Client: The target is an ArsR family transcriptional regulator from Actinomycetes: MDAEPGLAEAAQLFKVLGNESRLGLLQLIGAEPRTVGALVEATGMSQPLVSQHLRTLRQGGLVTASRAGKEVTYRLVDHHVAHVIADALIHVREPVAAESADETPSHSAQSEHKETA

The starting nanobody, numbered sequentially like the target, is: EVQLVESGGGLVQPGGSLRLSCAASGFTISNYWMAWFRQAPGKEREFVAESRNQGSARYGASVVGRFTMSRDDSKNTVYLQMNSLRAEDTAVYYCAAYKFGYYDLLSEYWGQGTLVTVSS

Backbone model:
Amino acid sequence: MDAEPGLAEAAQLFKVLGNESRLGLLQLIGAEPRTVGALVEATGMSQPLVSQHLRTLRQGGLVTASRAGKEVTYRLVDHHVAHVIADALIHVREPVAAESADETPSHSAQSEHKETA
Amino acid sequence: EVQLVESGGGLVQPGGSLRLSCAASGFTISNYWMAWFRQAPGKEREFVAESRNQGSARYGASVVGRFTMSRDDSKNTVYLQMNSLRAEDTAVYYCAAYKFGYYDLLSEYWGQGTLVTVSS
Repeated sequence: MDAEPGLAEAAQLFKVLGNESRLGLLQLIGAEPRTVGALVEATGMSQPLVSQHLRTLRQGGLVTASRAGKEVTYRLVDHHVAHVIADALIHVREPVAAESADETPSHSAQSEHKETA
Repeated sequence: EVQLVESGGGLVQPGGSLRLSCAASGFTISNYWMAWFRQAPGKEREFVAESRNQGSARYGASVVGRFTMSRDDSKNTVYLQMNSLRAEDTAVYYCAAYKFGYYDLLSEYWGQGTLVTVSS
């Protein structure tokens, strides 16, 4: 009640997203709506595992399903989650050692002289 | 009436073994993926094992090499042999059935679970 609005819901969203298989399913579904059978084939995961992850995603409000006979087609509810996933993937692929713990004398000296405004 | 009834849970010491059974009634398991899931308090349900037909099984990474799933379609029953048990295997174990070619949630069945406790 005293927490910032939406933080508890956002934390739950990240718990749902914090699974490699679910991220992979969301990427496939985000590229285009997919049947459950197509997701099974594309991922190499079994029907029980795919079905359980899709249940978690649907209950988390991230995908919707429509049924036609035996076929169930999943699609993203919206694209906000797709953007979050895309940004996370970009971030983890960046070089890890982007910051130095030490400053060297030559770096400091050159910074002073090369400053242009 | 469709039922899945798990049995064989209990208290066991680390390093010990248990064998779980899941008896199905009201349908024949030959047309179903059969699977085991587990859930520890406060954790999300975790995939343990699955079998599409007799003689085949796949396992979750946390149990591969220690657990063996088998099914006997003639007895309408699946089994989970759990060896080298660890404290982290403590959970309620659920049997589930998924009808071939039916991917919606109305085409799957679940048992009520059997508790496995691994403690010294």

Consultant: Every structure and effect on binding here is computed, not measured.

Client: What comes of putting phenylalanine in place of the binder's Tyr98 and proline in place of Leu105, both in CDR3?

Consultant: Predicted affinity is higher, so this becomes the parent sequence. The ring at 98 keeps the target's Pro48 and Ser51 but leaves Gln47. Pro105, like the leucine, only grazes the target, though it may stiffen the loop. Neither edit can be credited alone.

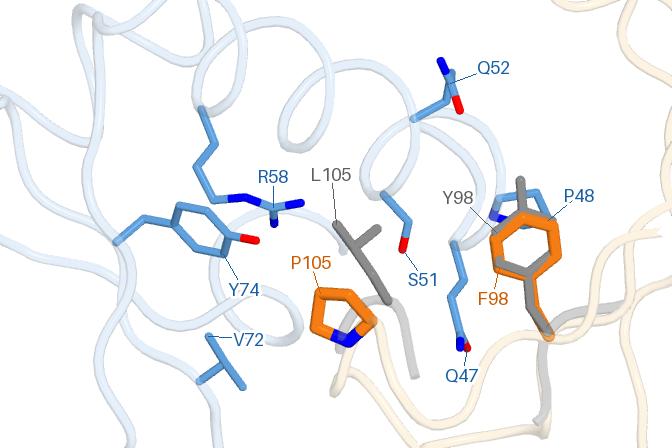
Phe98 and Pro105 near target Pro48, Ser51 and Val72, with old side chains gray, new ones orange and target residues blue. Dashes in these pictures mark polar contacts in a single prediction; the text goes by what most predictions agree on, which may be fewer bonds.

Client: And lysine in place of Tyr103, also in CDR3?

Consultant: It is a poorer predicted binder. Tyrosine lies against the target's Val36, Gly37 and Gln47, whereas lysine merely brushes Arg67, Lys70 and Val72. Binder Tyr102 takes over some contacts, apparently without making up for the lost ring.

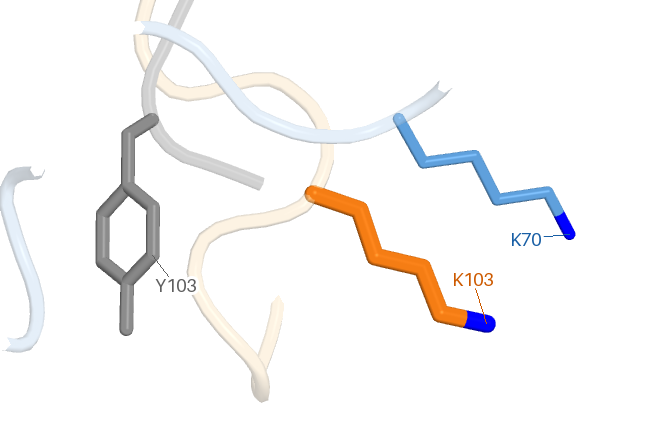
Lysine at 103 near target Lys70, with the old binder overlaid on the new pose.

Client: Methionine in place of Trp33, in CDR1?

Consultant: That is far less likely to bind, by the model. Tryptophan spans the target's Ser46, Gln47 and Pro48; methionine reaches only Pro48, and binder Tyr102 loses its backbone hydrogen bond to Gln47. A broad, flat ring seems to matter here.

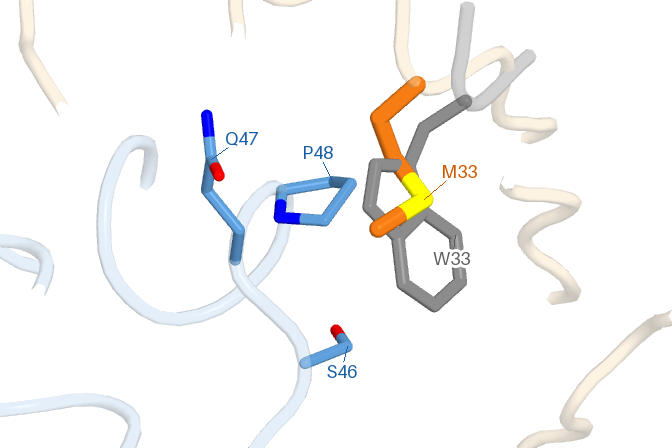
Methionine at 33 with target Ser46, Gln47 and Pro48.

Client: What about aspartate in place of Tyr102, in CDR3?

Consultant: It is expected to be a stronger binder and becomes the parent sequence. The backbone hydrogen bond to target Gln47 persists, while binder Asp104 leaves Val72. Those contacts don't explain the gain, though an acid may suit the target's nearby Lys70.

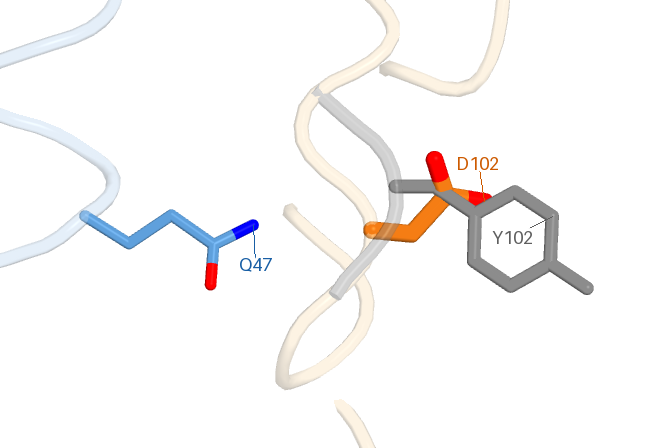
Aspartate at 102 with target Gln47.

Client: Methionine in place of Glu108, further along CDR3?

Consultant: Predicted affinity is much lower. Glutamate lightly contacts the target's Ser51 and Arg55, and forms a salt bridge with that arginine in the starting design. Methionine only skims Ser51, so losing the charge pairing is a plausible cause.

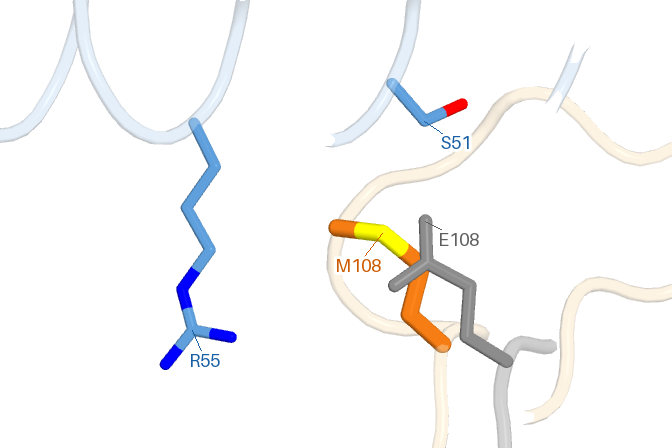
Methionine at 108 with target Ser51 and Arg55.

Client: Glutamate in place of Asp104, in the same loop?

Consultant: It scores below the parent sequence. The salt bridge to target Arg67 survives and a Val72 contact appears, but binder Asp102 loses its backbone hydrogen bond to Gln47. The longer side chain may displace the loop.

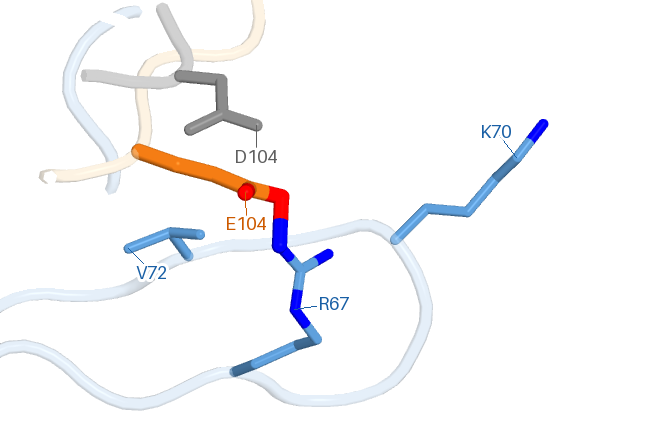
Glutamate at 104 with target Arg67, Lys70 and Val72.

Client: Isoleucine in place of Tyr103?

Consultant: It is expected to be a weaker binder. Isoleucine gives up the target's Val36, Gly37 and Gln47 for a glancing contact with Val72, and binder Asp102 trades its Gln47 hydrogen bond for one to target Thr35. Hydrophobicity alone apparently cannot replace the ring.

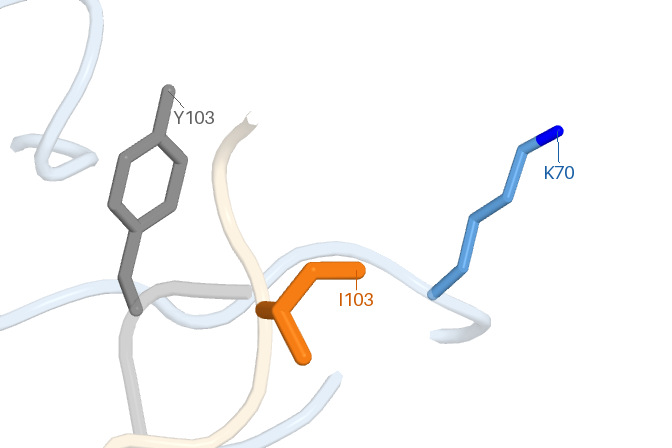
Isoleucine at 103 near target Lys70, with the old binder overlaid on the new pose.

Client: Suppose aspartate goes in place of both Trp33 and Glu108.

Consultant: The result is a poorer predicted binder. Asp33 retains only the target's Pro48, and Asp108 just reaches Arg55. The binder shifts, and its Gly101 loses a backbone hydrogen bond to Gln47. Either edit could be responsible.

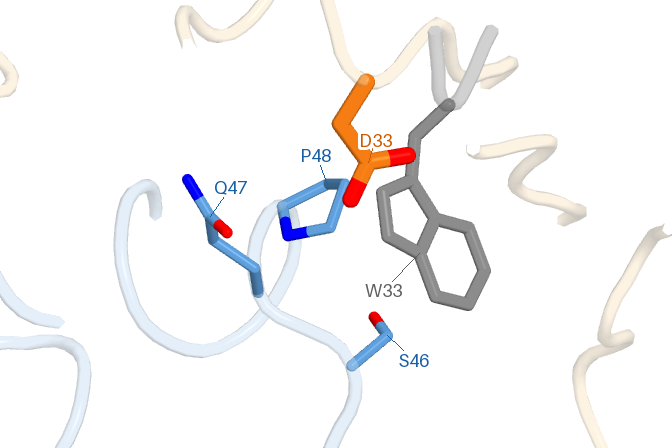
Aspartate at 33 with target Ser46, Gln47 and Pro48.

Client: Isoleucine in place of Phe98?

Consultant: That scores far below the parent sequence. Isoleucine keeps the target's Pro48 and adds Gln47, but loses Ser51. A branched side chain probably fits this helical surface less well than an aromatic ring.

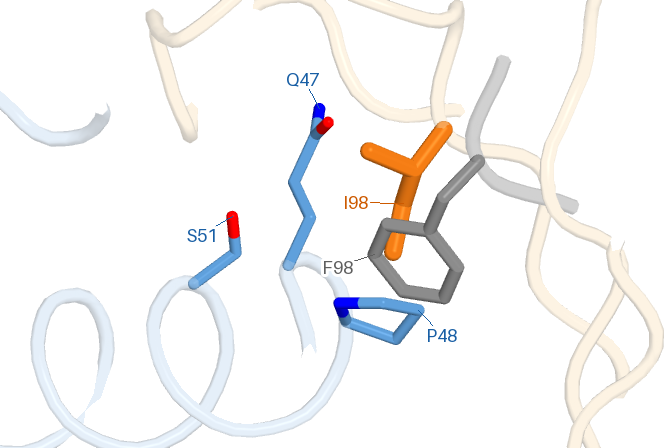
Isoleucine at 98 with target Gln47, Pro48 and Ser51.

Client: Serine in place of Lys99, next door?

Consultant: It is much less likely to bind, by the model. Serine keeps the backbone hydrogen bond to target Gln47, but those from binder Gly101 and Asp102 disappear. The lysine may help hold CDR3 in shape.

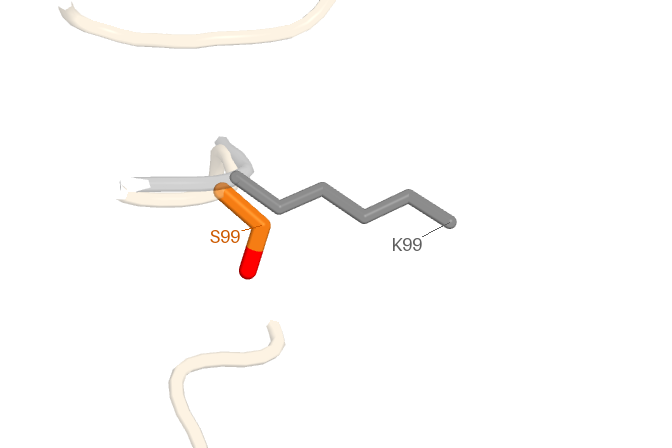
Serine at 99, with the old binder overlaid on the new pose and no target residue close enough to draw.

Client: How about leucine in place of Gly101, with lysine in place of Pro105?

Consultant: The pair is expected to make a far weaker binder. Gly101 bonds through its backbone to target Gln47, and Pro105 skirts Arg67, Val72 and Tyr74. The edited binder cannot be placed reliably, so its contacts are unknown. Leucine might crowd the turn, or lysine might repel Arg67.

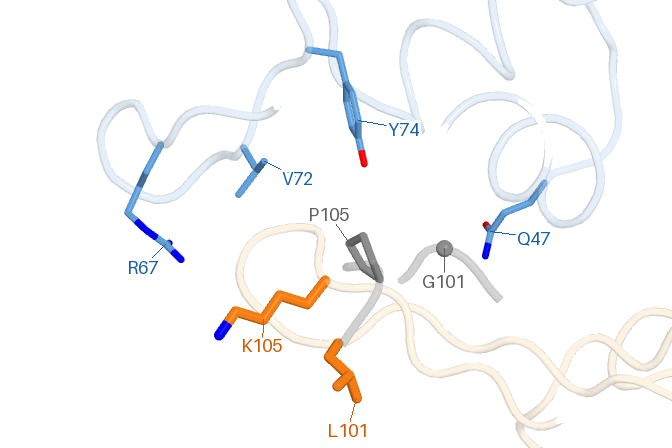
Leu101 and Lys105 with target Gln47, Arg67, Val72 and Tyr74.

Client: Tyrosine in place of Asp104, together with phenylalanine in place of Leu106?

Consultant: Predicted affinity is lower. Tyr104 exchanges the salt bridge to target Arg67 for a hydrogen bond to the Gly69 backbone and contacts with Lys70 and Val72. Phe106 rests against the target's Arg55 and Arg58, whereas leucine just grazes Arg67. The added contacts bring no net benefit, and neither edit can be singled out.

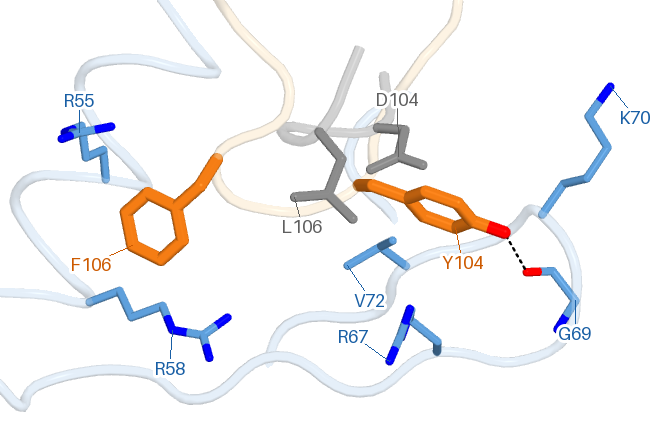
Tyr104 and Phe106 with target Arg55, Arg58, Arg67, Gly69, Lys70 and Val72.

Client: Aspartate in place of Leu106?

Consultant: It scores about level with the parent sequence, which stays. The faint contact with target Arg67 goes and aspartate finds no lasting partner, suggesting that this CDR3 position contributes little.

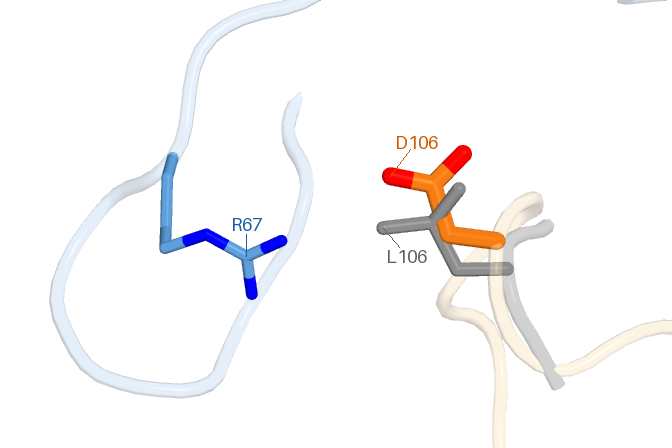
Aspartate at 106 with target Arg67.

Client: Aspartate in place of Glu108, on its own?

Consultant: That is a poorer predicted binder. It keeps the charge and a light contact with target Ser51, but falls short of Arg55. Taken with the methionine result, this suggests that both charge and reach matter.

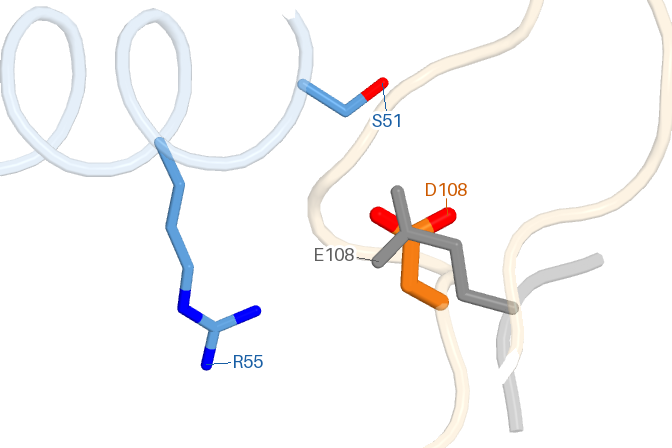
Aspartate at 108 with target Ser51 and Arg55.

Client: Tyrosine back in place of Phe98?

Consultant: Predicted affinity is essentially unchanged, and Phe98 stays. Tyrosine regains the target's Gln47 while keeping Pro48 and Ser51. Either ring serves, hinting that Pro105 drove the first trial's gain, although the parent sequence has since acquired Asp102.

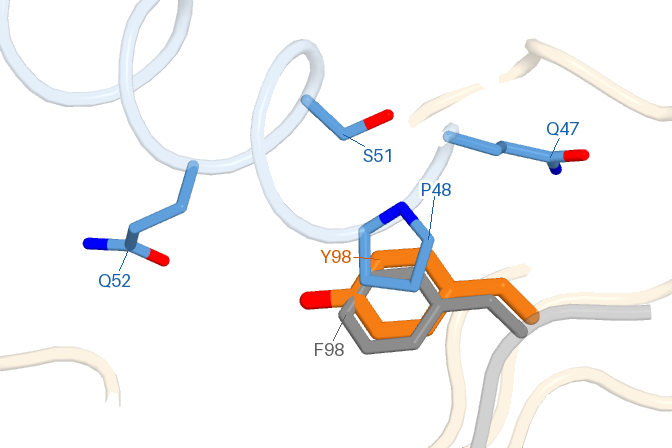
Tyrosine at 98 with target Gln47, Pro48, Ser51 and Gln52.

Client: Phenylalanine in place of Tyr103?

Consultant: It is about as likely to bind, by the model, and Tyr103 stays. Phenylalanine covers the same target residues, Val36, Gly37 and Gln47, so the ring seems to matter and the hydroxyl hardly at all.

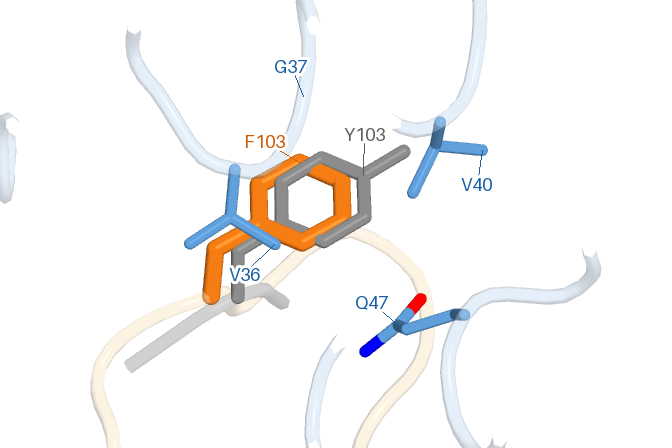
Phenylalanine at 103 with target Val36, Gly37, Val40 and Gln47.

Client: Aspartate in place of Glu50, in CDR2?

Consultant: It is a better predicted binder and becomes the parent sequence. Aspartate preserves the hydrogen bond to target Ser46 and adds contact with Pro48. Binder Ala35 also meets Pro48, and the binder's Arg58 hydrogen-bonds to the backbone of target Gly44. The shorter acid may allow a closer fit.

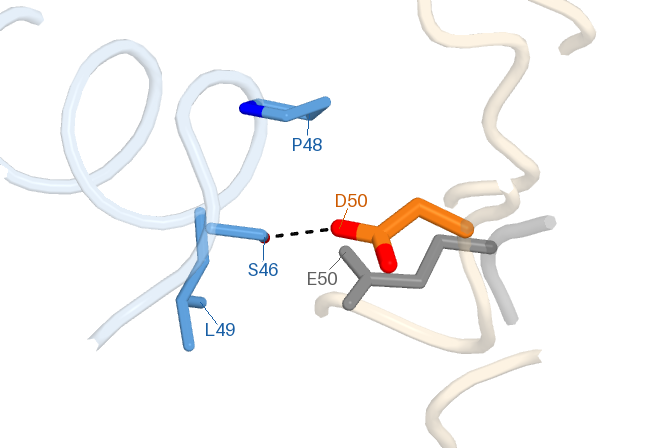
Aspartate at 50 with target Ser46, Pro48 and Leu49.

Client: Valine in place of Asp104?

Consultant: Predicted affinity is about the same, so Asp104 stays. Valine loses the salt bridge yet still leans on target Arg67, and binder Pro105 settles against Val72. Given the glutamate result, compactness may count for more than charge here.

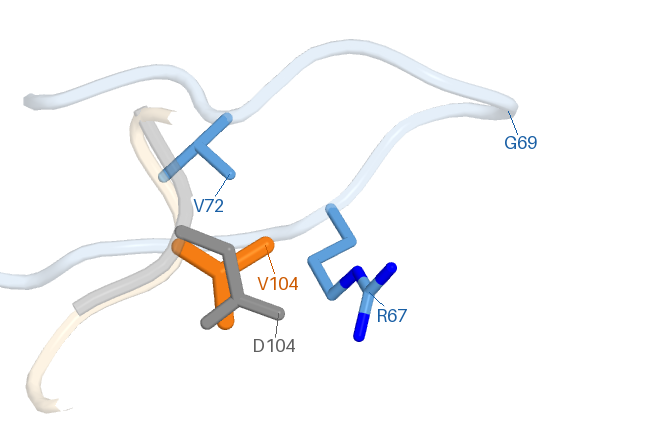
Valine at 104 with target Arg67, Gly69 and Val72.

Client: Which design comes out best overall?

Consultant: The one carrying Asp50, Phe98, Asp102 and Pro105: EVQLVESGGGLVQPGGSLRLSCAASGFTISNYWMAWFRQAPGKEREFVADSRNQGSARYGASVVGRFTMSRDDSKNTVYLQMNSLRAEDTAVYYCAAFKFGDYDPLSEYWGQGTLVTVSS

It is a far better predicted binder than the starting design, though its modelled interface is only moderately certain.

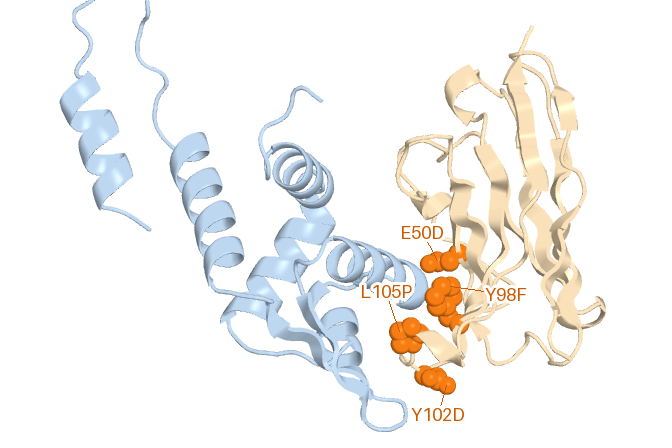
The final complex, with the target pale blue, the binder pale orange and side chains differing from the start as orange spheres.

Client: So what does this target want from a binder?

Consultant: The predictions favor aromatic rings around the target's Gln47 and Pro48: tryptophan at binder position 33, and phenylalanine or tyrosine at 98 and 103, the latter also covering Val36 and Gly37. They favor a CDR3 whose backbone hydrogen-bonds to Gln47, with Lys99, Gly101 and Asp102, and probably Pro105. Acids do best at particular lengths: aspartate at 50 for target Ser46, and glutamate at 108 for Arg55. Position 104 accepts compact aspartate or valine beside Arg67, and 106 accepts leucine or aspartate.

They argue against removing those rings, shortening or neutralizing Glu108, lengthening Asp104, or disturbing the loop's hold on the target's Gln47.